# Fitting an antibody to a WXG100 helical surface

How can a binder cover nonpolar side chains while satisfying the charges scattered among them? That is the problem posed by this helical site on a WXG100 family type VII secretion target from Planctomycetota. All structures and binding outcomes here are computed predictions, and none comes from an experiment.

Target: MKRTDFISAAARLEDALKQLEFTWMATREHWSDSVSRKVEDEYLVTLHGQVRSMLDAVGTLSSVMRTAQNECLHRRERGVVL

Starting antibody Fv: VH: QVQLQESGPGLVKPSETLSLTCTVSGFSVRGAFWHWVRQAPGKGLEWLGVITPLGVTTYNTPFTSRLTISVDTSKNQFSLKLSSVTAADTAVYYCARSQKYGLDHWGQGTLVTVSS VL: EIVLTQSPDFQSVTPKEKVTITCRASQSVLDRLHWYQQKPDQSPKLLIKHASTLQSGIPSRFSGSGSGTDFTLTINSLEAEDAATYYCQQELLHLFTFGQGTKLEIK

Folding the sequences together gives this model.
């Protein structure tokens, strides 16, 4: 599994979250009561936060893996033994 | 057609709060992602932040302690507040829209000068 | 932070020539790279989304290519109205940055 596969998967999750938000916007044009507000405030906002945390974690992991890969390449070019 | 119009004071004193409003016409402020971008005189574009259709905000890192973006659905507007301004905050401020990706509509921009 | 570096900073060009502007990201942004045009005293205008998707109303002489870290905006036959500053912008995983800009002037 390539390191860019994690970023690509995270980008697809970000796309899905944006699509969910647009679908919700269309829904709330025709549904606006205490239940719909509860769905938005308690479920959708929370889901957005959880997805954002996952995207941040994937970004961090990808950065760490890229740094490690670059260190291995530099060591090979300079003849450094790990 | 979708139109965005920035409004607010053109002069702000140092240490005070810069406050701008973007009035949206031809589209519901509830239906898109709303951004603020600024451009210091003679400089490039700088993204400030976004508010999502759910009211969730994301701010560019240097501004997280000073920036607030909010929406007023009754007036079909969204707003920017930037506290503790200095001369470095002098810029043209743009509001902009995205539906998913890309800033596809921009206001005309308004110059805000921070000076005593 | 992802840094976008454009090349060149400035170019004086002759009408009808092909112009190429590059944008290099400090780390991969996949295809989440957009191009904007800003004419003097005007607001920016979205030209190209996701590296290569030409926006509605933008002349076909504009095209974009690239993925990952290296991106190119091409104007195949420059017209006088294309004198402007061009910006690349990335938005990968809710990170937003602009390149420093490339100014095109007509000779």
């Amino acid at each position: 599994m390539k390191r860019t596969d994690f970023i690509s998967a995270a980008a697809r999750l970000e796309d899905a979250l944006k699509q969910l938000e647009f679908t919700w916007m269309a829904t709330r044009e025709h549904w606006s009561d205490s239940v719909s507000r509860k769905v938005e405030d308690e479920y959708l906002v929370t889901l957005h936060g959880q997805v954002r945390s996952m995207l941040d974690a994937v970004g961090t992991l990808s950065s760490v893996m890229r740094t490690a890969q670059n260190e291995c390449l530099h060591r090979r070019e300079r003849g450094v033994v790990l | 057609q979708v139109q965005l119009q920035e409004s607010g004071p053109g002069l702000v004193k140092p240490s005070e709060t810069l406050s701008l409003t973007c009035t949206v016409s031809g589209f519901s402020v509830r239906g898109a992602f709303w951004h603020w971008v600024r451009q210091a005189p003679g400089k490039g574009l700088e993204w400030l932040g976004v508010i999502t259709p759910l009211g969730v905000t994301t701010y560019n890192t240097p501004f997280t302690s000073r920036l607030t973006i909010s929406v007023d659905t009754s007036k079909n507007q969204f707003s920017l507040k930037l506290s503790s301004v200095t001369a470095a905050d002098t810029a043209v401020y743009y509001c902009a829209r995205s539906q998913k990706y890309g800033l596809d509509h921009w206001g005309q921009g308004t110059l805000v000068t921070v000076s005593s | 932070e992802i840094v976008l570096t454009q090349s060149p900073d400035f170019q004086s060009v002759t009408p009808k020539e092909k112009v190429t502007i590059t944008c290099r990201a400090s780390q991969s942004v996949l295809d989440r790279l957009h191009w904007y045009q800003q004419k003097p005293d005007q607001s920016p205008k979205l030209l190209i989304k996701h590296a290569s998707t030409l926006q509605s109303g933008i002349p076909s002489r504009f095209s974009g290519s690239g993925s990952g870290t290296d991106f190119t905006l091409t104007i195949n036959s420059l017209e006088a109205e294309d004198a402007a500053t061009y910006y690349c912008q990335q938005e990968l995983l809710h990170l937003f940055t602009f390149g420093q800009g490339t100014k095109l002037e007509i000779k």

Binder residues are marked HC (heavy chain) or LC (light chain), and unmarked residues belong to the target. Numbering is sequential along each chain and follows no antibody scheme. Each variant is made from the baseline, the best design so far, and compared with it.

## CDR-L3 and CDR-H1

Q: LC Leu93 rests against Ala10 and makes a backbone hydrogen bond to Glu14. Does LC L93T reduce binding?

A: Yes, predicted binding drops, so the baseline stands. LC Thr93 only grazes Glu14, and HC hydrogen bonds to Gln19 and Arg28 disappear. A short, polar side chain probably suits this spot poorly.

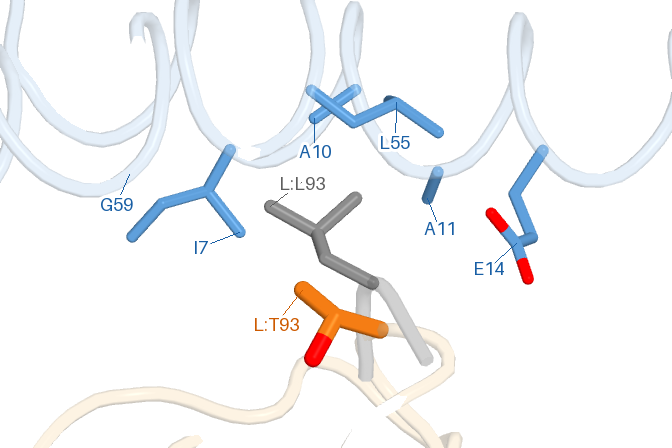
LC L93T near Ala10 and Glu14, with the old side chain gray, the new one orange and target residues blue. In every panel, a dashed line is a polar contact in that particular model; only those that persist from model to model count as bonds in the text.

Q: HC Phe33 lies against Glu21, while LC Leu93 meets Ala10 and Glu14. What is the verdict on HC F33Y/LC L93F?

A: Beneficial in the prediction, and this variant becomes the baseline. HC Tyr33 hydrogen-bonds to Glu21. LC Phe93 keeps the backbone bond and nestles among Ile7, Ala10, Ala11, Leu55, Val58 and Gly59, apparently filling a nonpolar pocket. Either mutation, or both, could supply the gain.

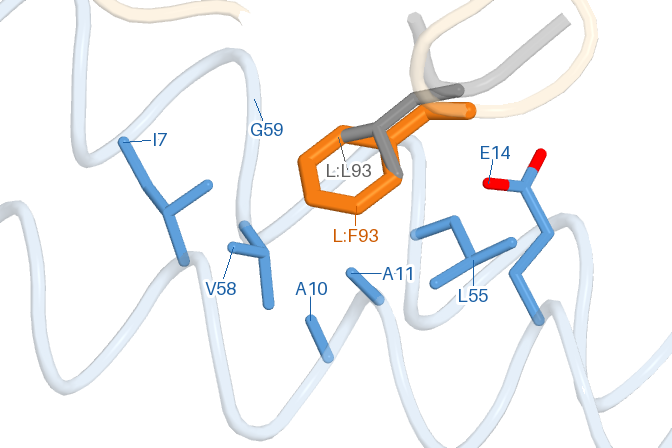
LC L93F among Ile7, Ala10, Ala11, Leu55, Val58 and Gly59.

Q: LC Glu91 forms a salt bridge with Lys18, and LC Phe93 occupies that pocket. What happens to affinity with LC E91T/F93W?

A: Predicted affinity falls sharply. No reliable pose emerges, so the new contacts are unknown. Threonine cannot form the salt bridge and tryptophan may be too bulky, but their effects cannot be separated.

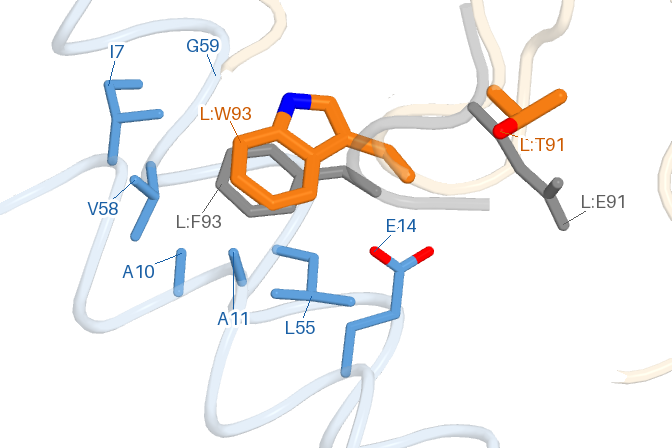
LC E91T/F93W with Ile7, Glu14 and Leu55.

Q: HC Ala32 brushes Met25, and LC Phe93 reaches from Ile7 to Leu55. Would HC A32Y/LC F93H be preferred over the baseline?

A: No, the baseline is predicted to bind far better. HC Tyr32 finds no lasting partner, LC His93 keeps only Ala10 and Glu14, and HC backbone bonds to Arg28 are lost. A polar ring may suit the pocket badly, though the added tyrosine could also disturb its own loop.

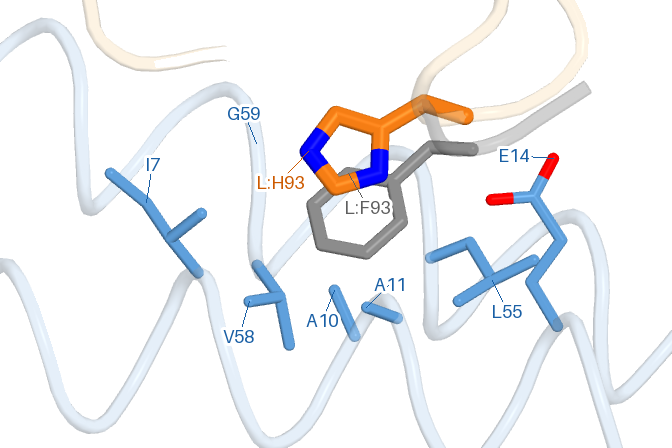
LC F93H with Ala10, Glu14 and Leu55.

Q: HC Arg30 lies against Arg28, despite their like charges, and hydrogen-bonds to it through the backbone. Would HC R30E give a stronger or weaker binder?

A: Much weaker, as modelled. An opposite charge looks attractive on paper, yet the binder can no longer be placed with confidence. Arginine's packing or its influence on loop shape may outweigh the repulsion, although no contacts confirm this.

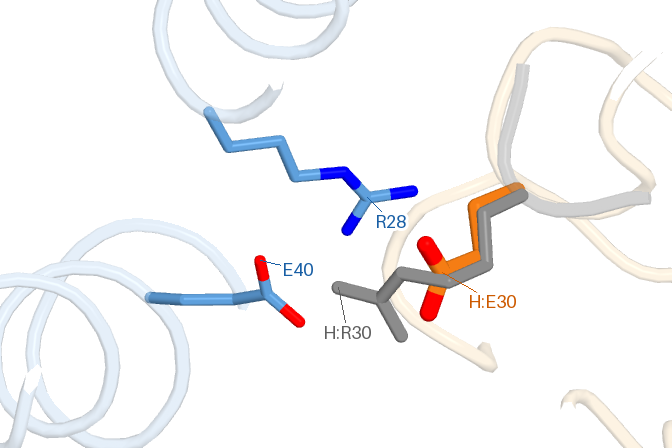
HC R30E laid onto the baseline pose, with Arg28 and Glu40.

Q: LC Asp31 has no stable target contact, whereas LC Phe93 fills the pocket by Ala10. Does LC D31S/F93L reduce binding?

A: Yes, computed binding weakens. LC Ser31 is also unengaged, LC Leu93 packs against only Ala10 and Leu55, and HC contacts with Gln19, Phe22 and Val45 vanish. Poorer pocket filling is the likelier cause, though an indirect effect of the serine remains possible.

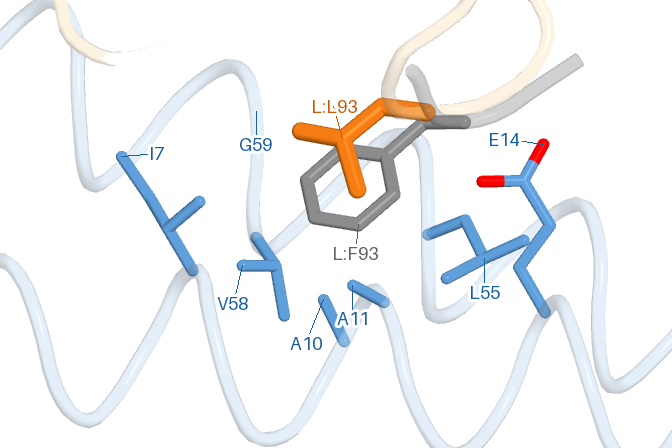
LC F93L with Ile7, Ala10, Leu55 and Val58.

Q: HC Tyr33 hydrogen-bonds to Glu21. What is the verdict on HC Y33W?

A: Predicted to be beneficial, and it is carried forward into the baseline. HC Trp33 gives up the hydrogen bond but spreads across Lys18, Glu21, Phe22 and Met25. Broad packing, which can include the carbon stems of charged residues, seems worth more here than that bond.

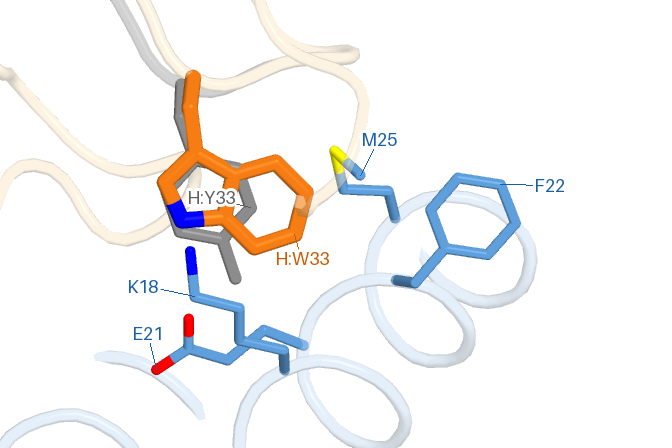
HC Y33W with Lys18, Glu21, Phe22 and Met25.

## CDR-H2, CDR-H3 and their neighbors

Q: HC Leu54 sits among Glu21, Glu40, Leu44 and Val45, while HC Gln99 grazes Phe22. What happens to affinity with HC L54H/Q99M?

A: Expected affinity falls steeply, and the pose becomes uncertain. Histidine may be a poor substitute for leucine beside Leu44 and Val45, but this pair does not isolate it.

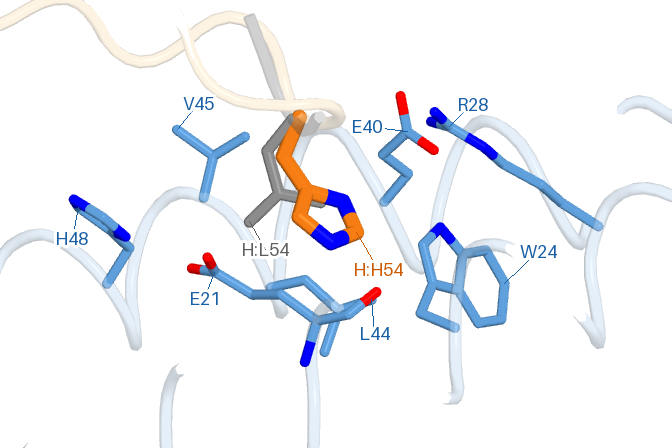
HC L54H laid onto the baseline pose, with Glu21, Glu40, Leu44 and Val45.

Q: HC Thr58 hydrogen-bonds to Arg52, and LC His94 touches Glu14 and Arg52. Would HC T58E/LC H94Y be preferred over the baseline?

A: No, neither is predicted to bind better, so the baseline stays. HC Glu58 forms a salt bridge with Arg52 and a hydrogen bond to His48. LC Tyr94 lies against Lys18, His48, Arg52 and Leu55, while LC Phe93 loses Gly59. The cost of stripping water from polar groups may cancel the gains, or the mutations may offset each other.

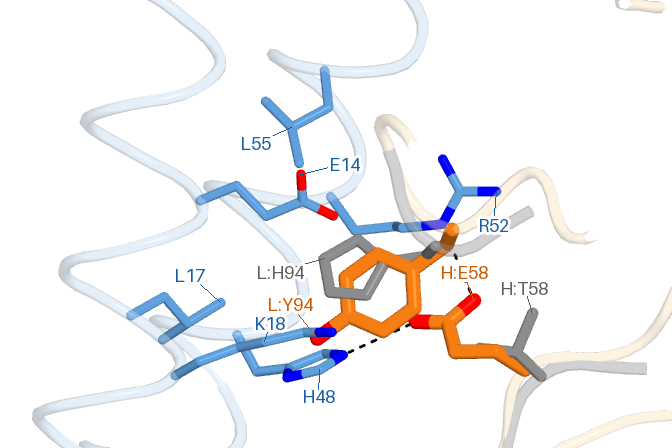
HC T58E/LC H94Y with Glu14, Lys18, His48, Arg52 and Leu55.

Q: HC Leu54 contacts Leu44, Val45 and the neighboring glutamates. Would HC L54N alone give a stronger or weaker binder?

A: Far weaker in the prediction, with no dependable pose. Asparagine is close to leucine in size but polar, which suggests that this position needs hydrophobic character.

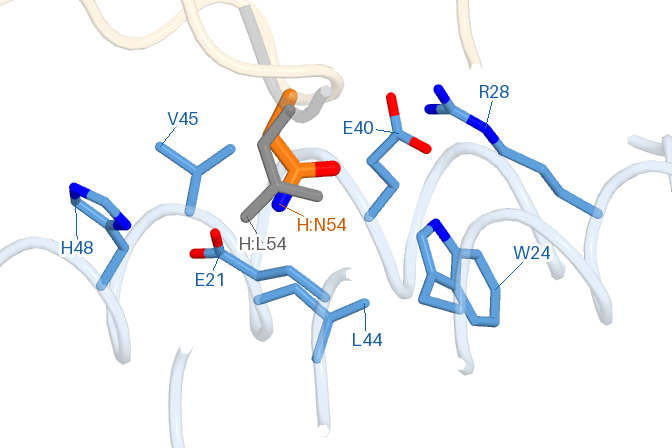
HC L54N laid onto the baseline pose, with Glu40, Leu44 and Val45.

Q: HC Gln99 makes only glancing contact with Phe22. Does HC Q99L reduce binding?

A: No, predicted binding holds, and the baseline is unchanged. HC Leu99 likewise just skims Phe22, probably burying too little surface for its hydrophobicity to matter.

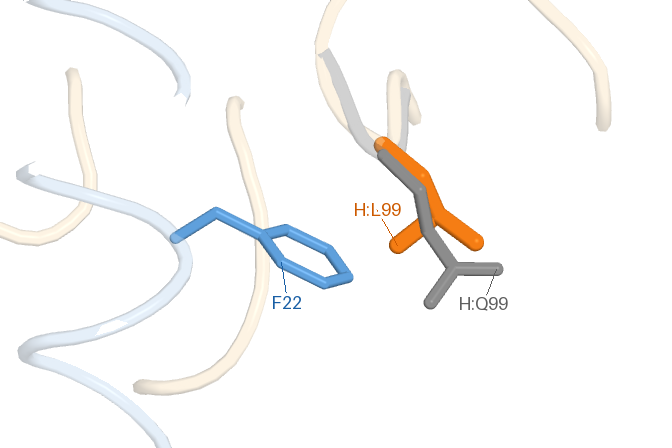
HC Q99L with Phe22.

Q: HC Tyr101 hydrogen-bonds to Asp15 and leans on Lys18. What is the verdict on HC Y101K?

A: Detrimental, as computed. HC Lys101 settles on no partner, not even Asp15, and HC Trp33 and HC Lys100 both lose Lys18. The tyrosine ring may help hold Lys18 in place, whereas another positive charge could repel it.

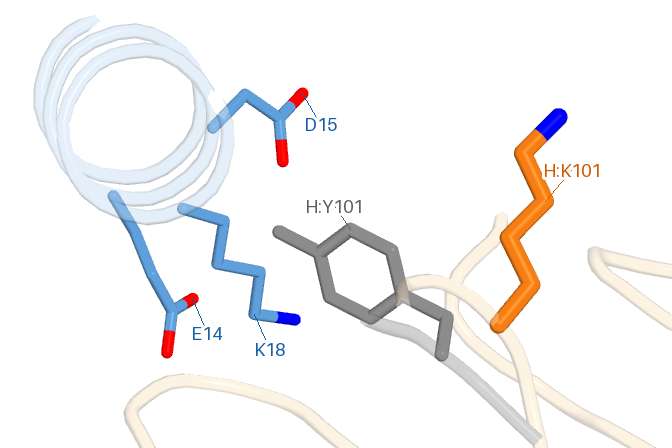
HC Y101K with Glu14, Asp15 and Lys18.

## The Lys18 to Met25 surface and its flanks

Q: HC Trp33 covers Lys18, Glu21, Phe22 and Met25, while LC Leu92 lightly meets Ile7, Ala11 and Glu14. What happens to affinity with HC W33L/LC L92N?

A: Modelled affinity falls a long way. HC Leu33 retains only Phe22, LC Asn92 brushes Glu14, and HC Pro53 loses its bond to Arg28. Reduced coverage probably contributes, but the asparagine may share the blame.

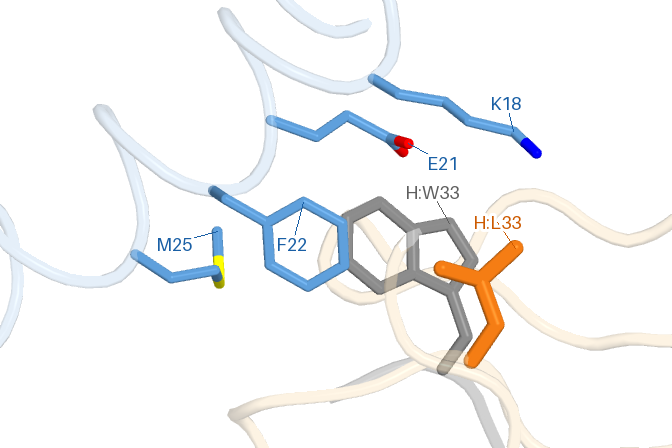
HC W33L with Lys18, Glu21, Phe22 and Met25.

Q: HC Trp33 spans that surface, and HC Leu54 touches Glu21, Glu40, Leu44 and Val45. Would HC W33F/L54V be preferred over the baseline?

A: No, the baseline is expected to bind better. HC Phe33 reaches only Glu21, and HC Val54 only Glu40 and Val45. Both remain hydrophobic, so lost reach at either position or both is a plausible cause.

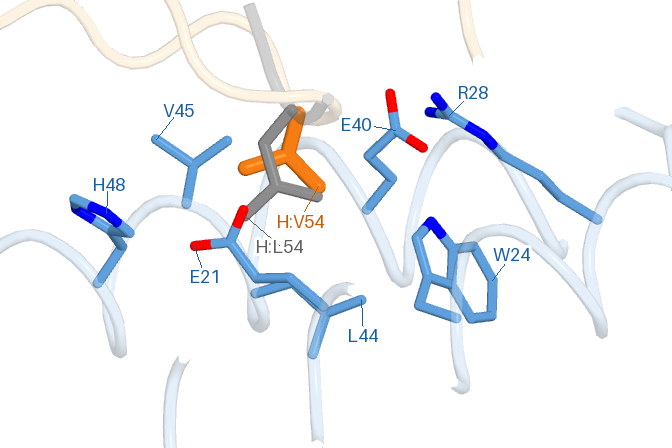
HC L54V with Glu21, Glu40, Leu44 and Val45.

Q: HC Trp33 covers the surface around Phe22, and LC Phe93 fills the pocket by Ala10. Would HC W33M/LC F93L give a stronger or weaker binder?

A: Much weaker, by prediction. HC Met33 keeps Lys18 and Phe22, and LC Leu93 packs against just Ala10 and Leu55. CDR-H2 gains contacts with Glu21 and Phe22, but the backbone bonds to Arg28 disappear. Giving up both aromatic side chains probably costs more packing than the loops can recover.

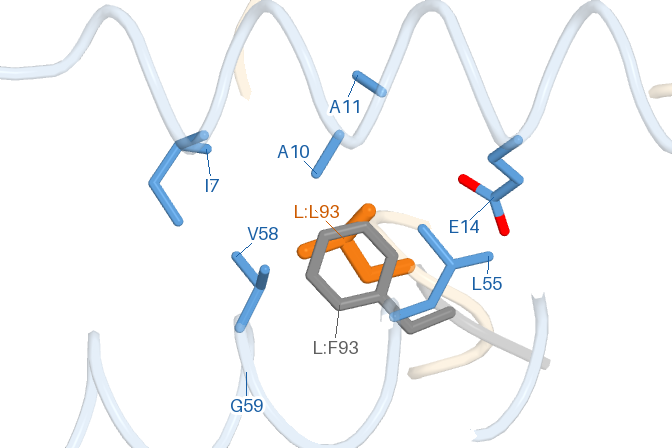
LC F93L with Ala10, Ala11, Leu55 and Gly59.

Q: HC Trp33 lies across Lys18, Glu21, Phe22 and Met25. Does HC W33S alone reduce binding?

A: Yes, it reduces predicted binding. HC Ser33 makes no lasting contact, and the salt bridge from LC Glu91 to Lys18 breaks, suggesting that tryptophan also supports neighboring interactions. The loss is milder than with HC W33L/LC L92N or HC W33M/LC F93L, hinting that their LC mutations also matter.

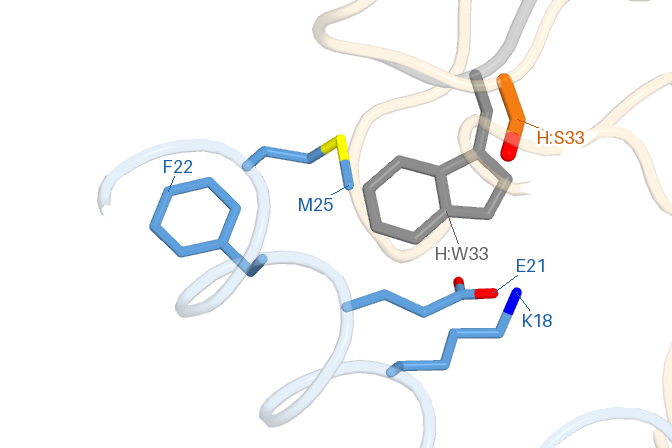
HC W33S with Lys18, Glu21, Phe22 and Met25.

## The whole interface

The best design differs from the start by HC F33W/LC L93F. It is predicted to bind far better, with a confidently modelled interface.

Final design: VH: QVQLQESGPGLVKPSETLSLTCTVSGFSVRGAWWHWVRQAPGKGLEWLGVITPLGVTTYNTPFTSRLTISVDTSKNQFSLKLSSVTAADTAVYYCARSQKYGLDHWGQGTLVTVSS VL: EIVLTQSPDFQSVTPKEKVTITCRASQSVLDRLHWYQQKPDQSPKLLIKHASTLQSGIPSRFSGSGSGTDFTLTINSLEAEDAATYYCQQELFHLFTFGQGTKLEIK

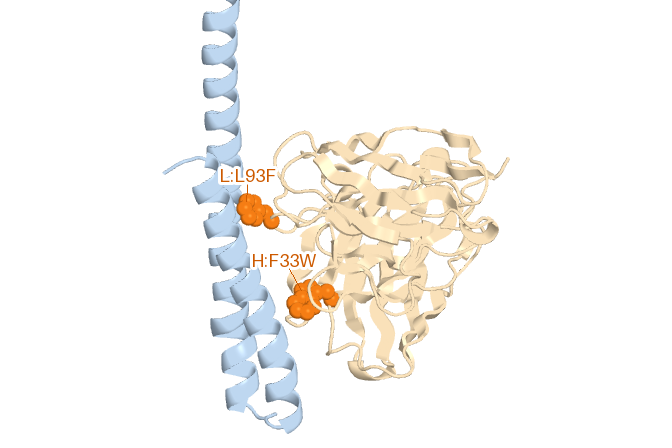
The final complex, with the target pale blue, the binder pale orange and the side chains from HC F33W/LC L93F as orange spheres.

The predictions favor tryptophan at HC 33 to span Lys18 to Met25, phenylalanine at LC 93 to fill the pocket between Ile7 and Leu55, and leucine at HC 54 against Leu44 and Val45. They also favor keeping HC Arg30 beside Arg28 and HC Tyr101 against Asp15 and Lys18. Salt bridges from LC Arg32 to Glu14 and Asp15, and from LC Glu91 to Lys18, accompany this packing, though no variant isolates their value.

The same predictions argue against small or polar replacements for HC Trp33, HC Leu54 and LC Phe93, and against trading established packing for a charge that merely looks complementary. Extra contacts around His48 and Arg52, or a leucine at HC 99, bring no predicted advantage in the variants tried.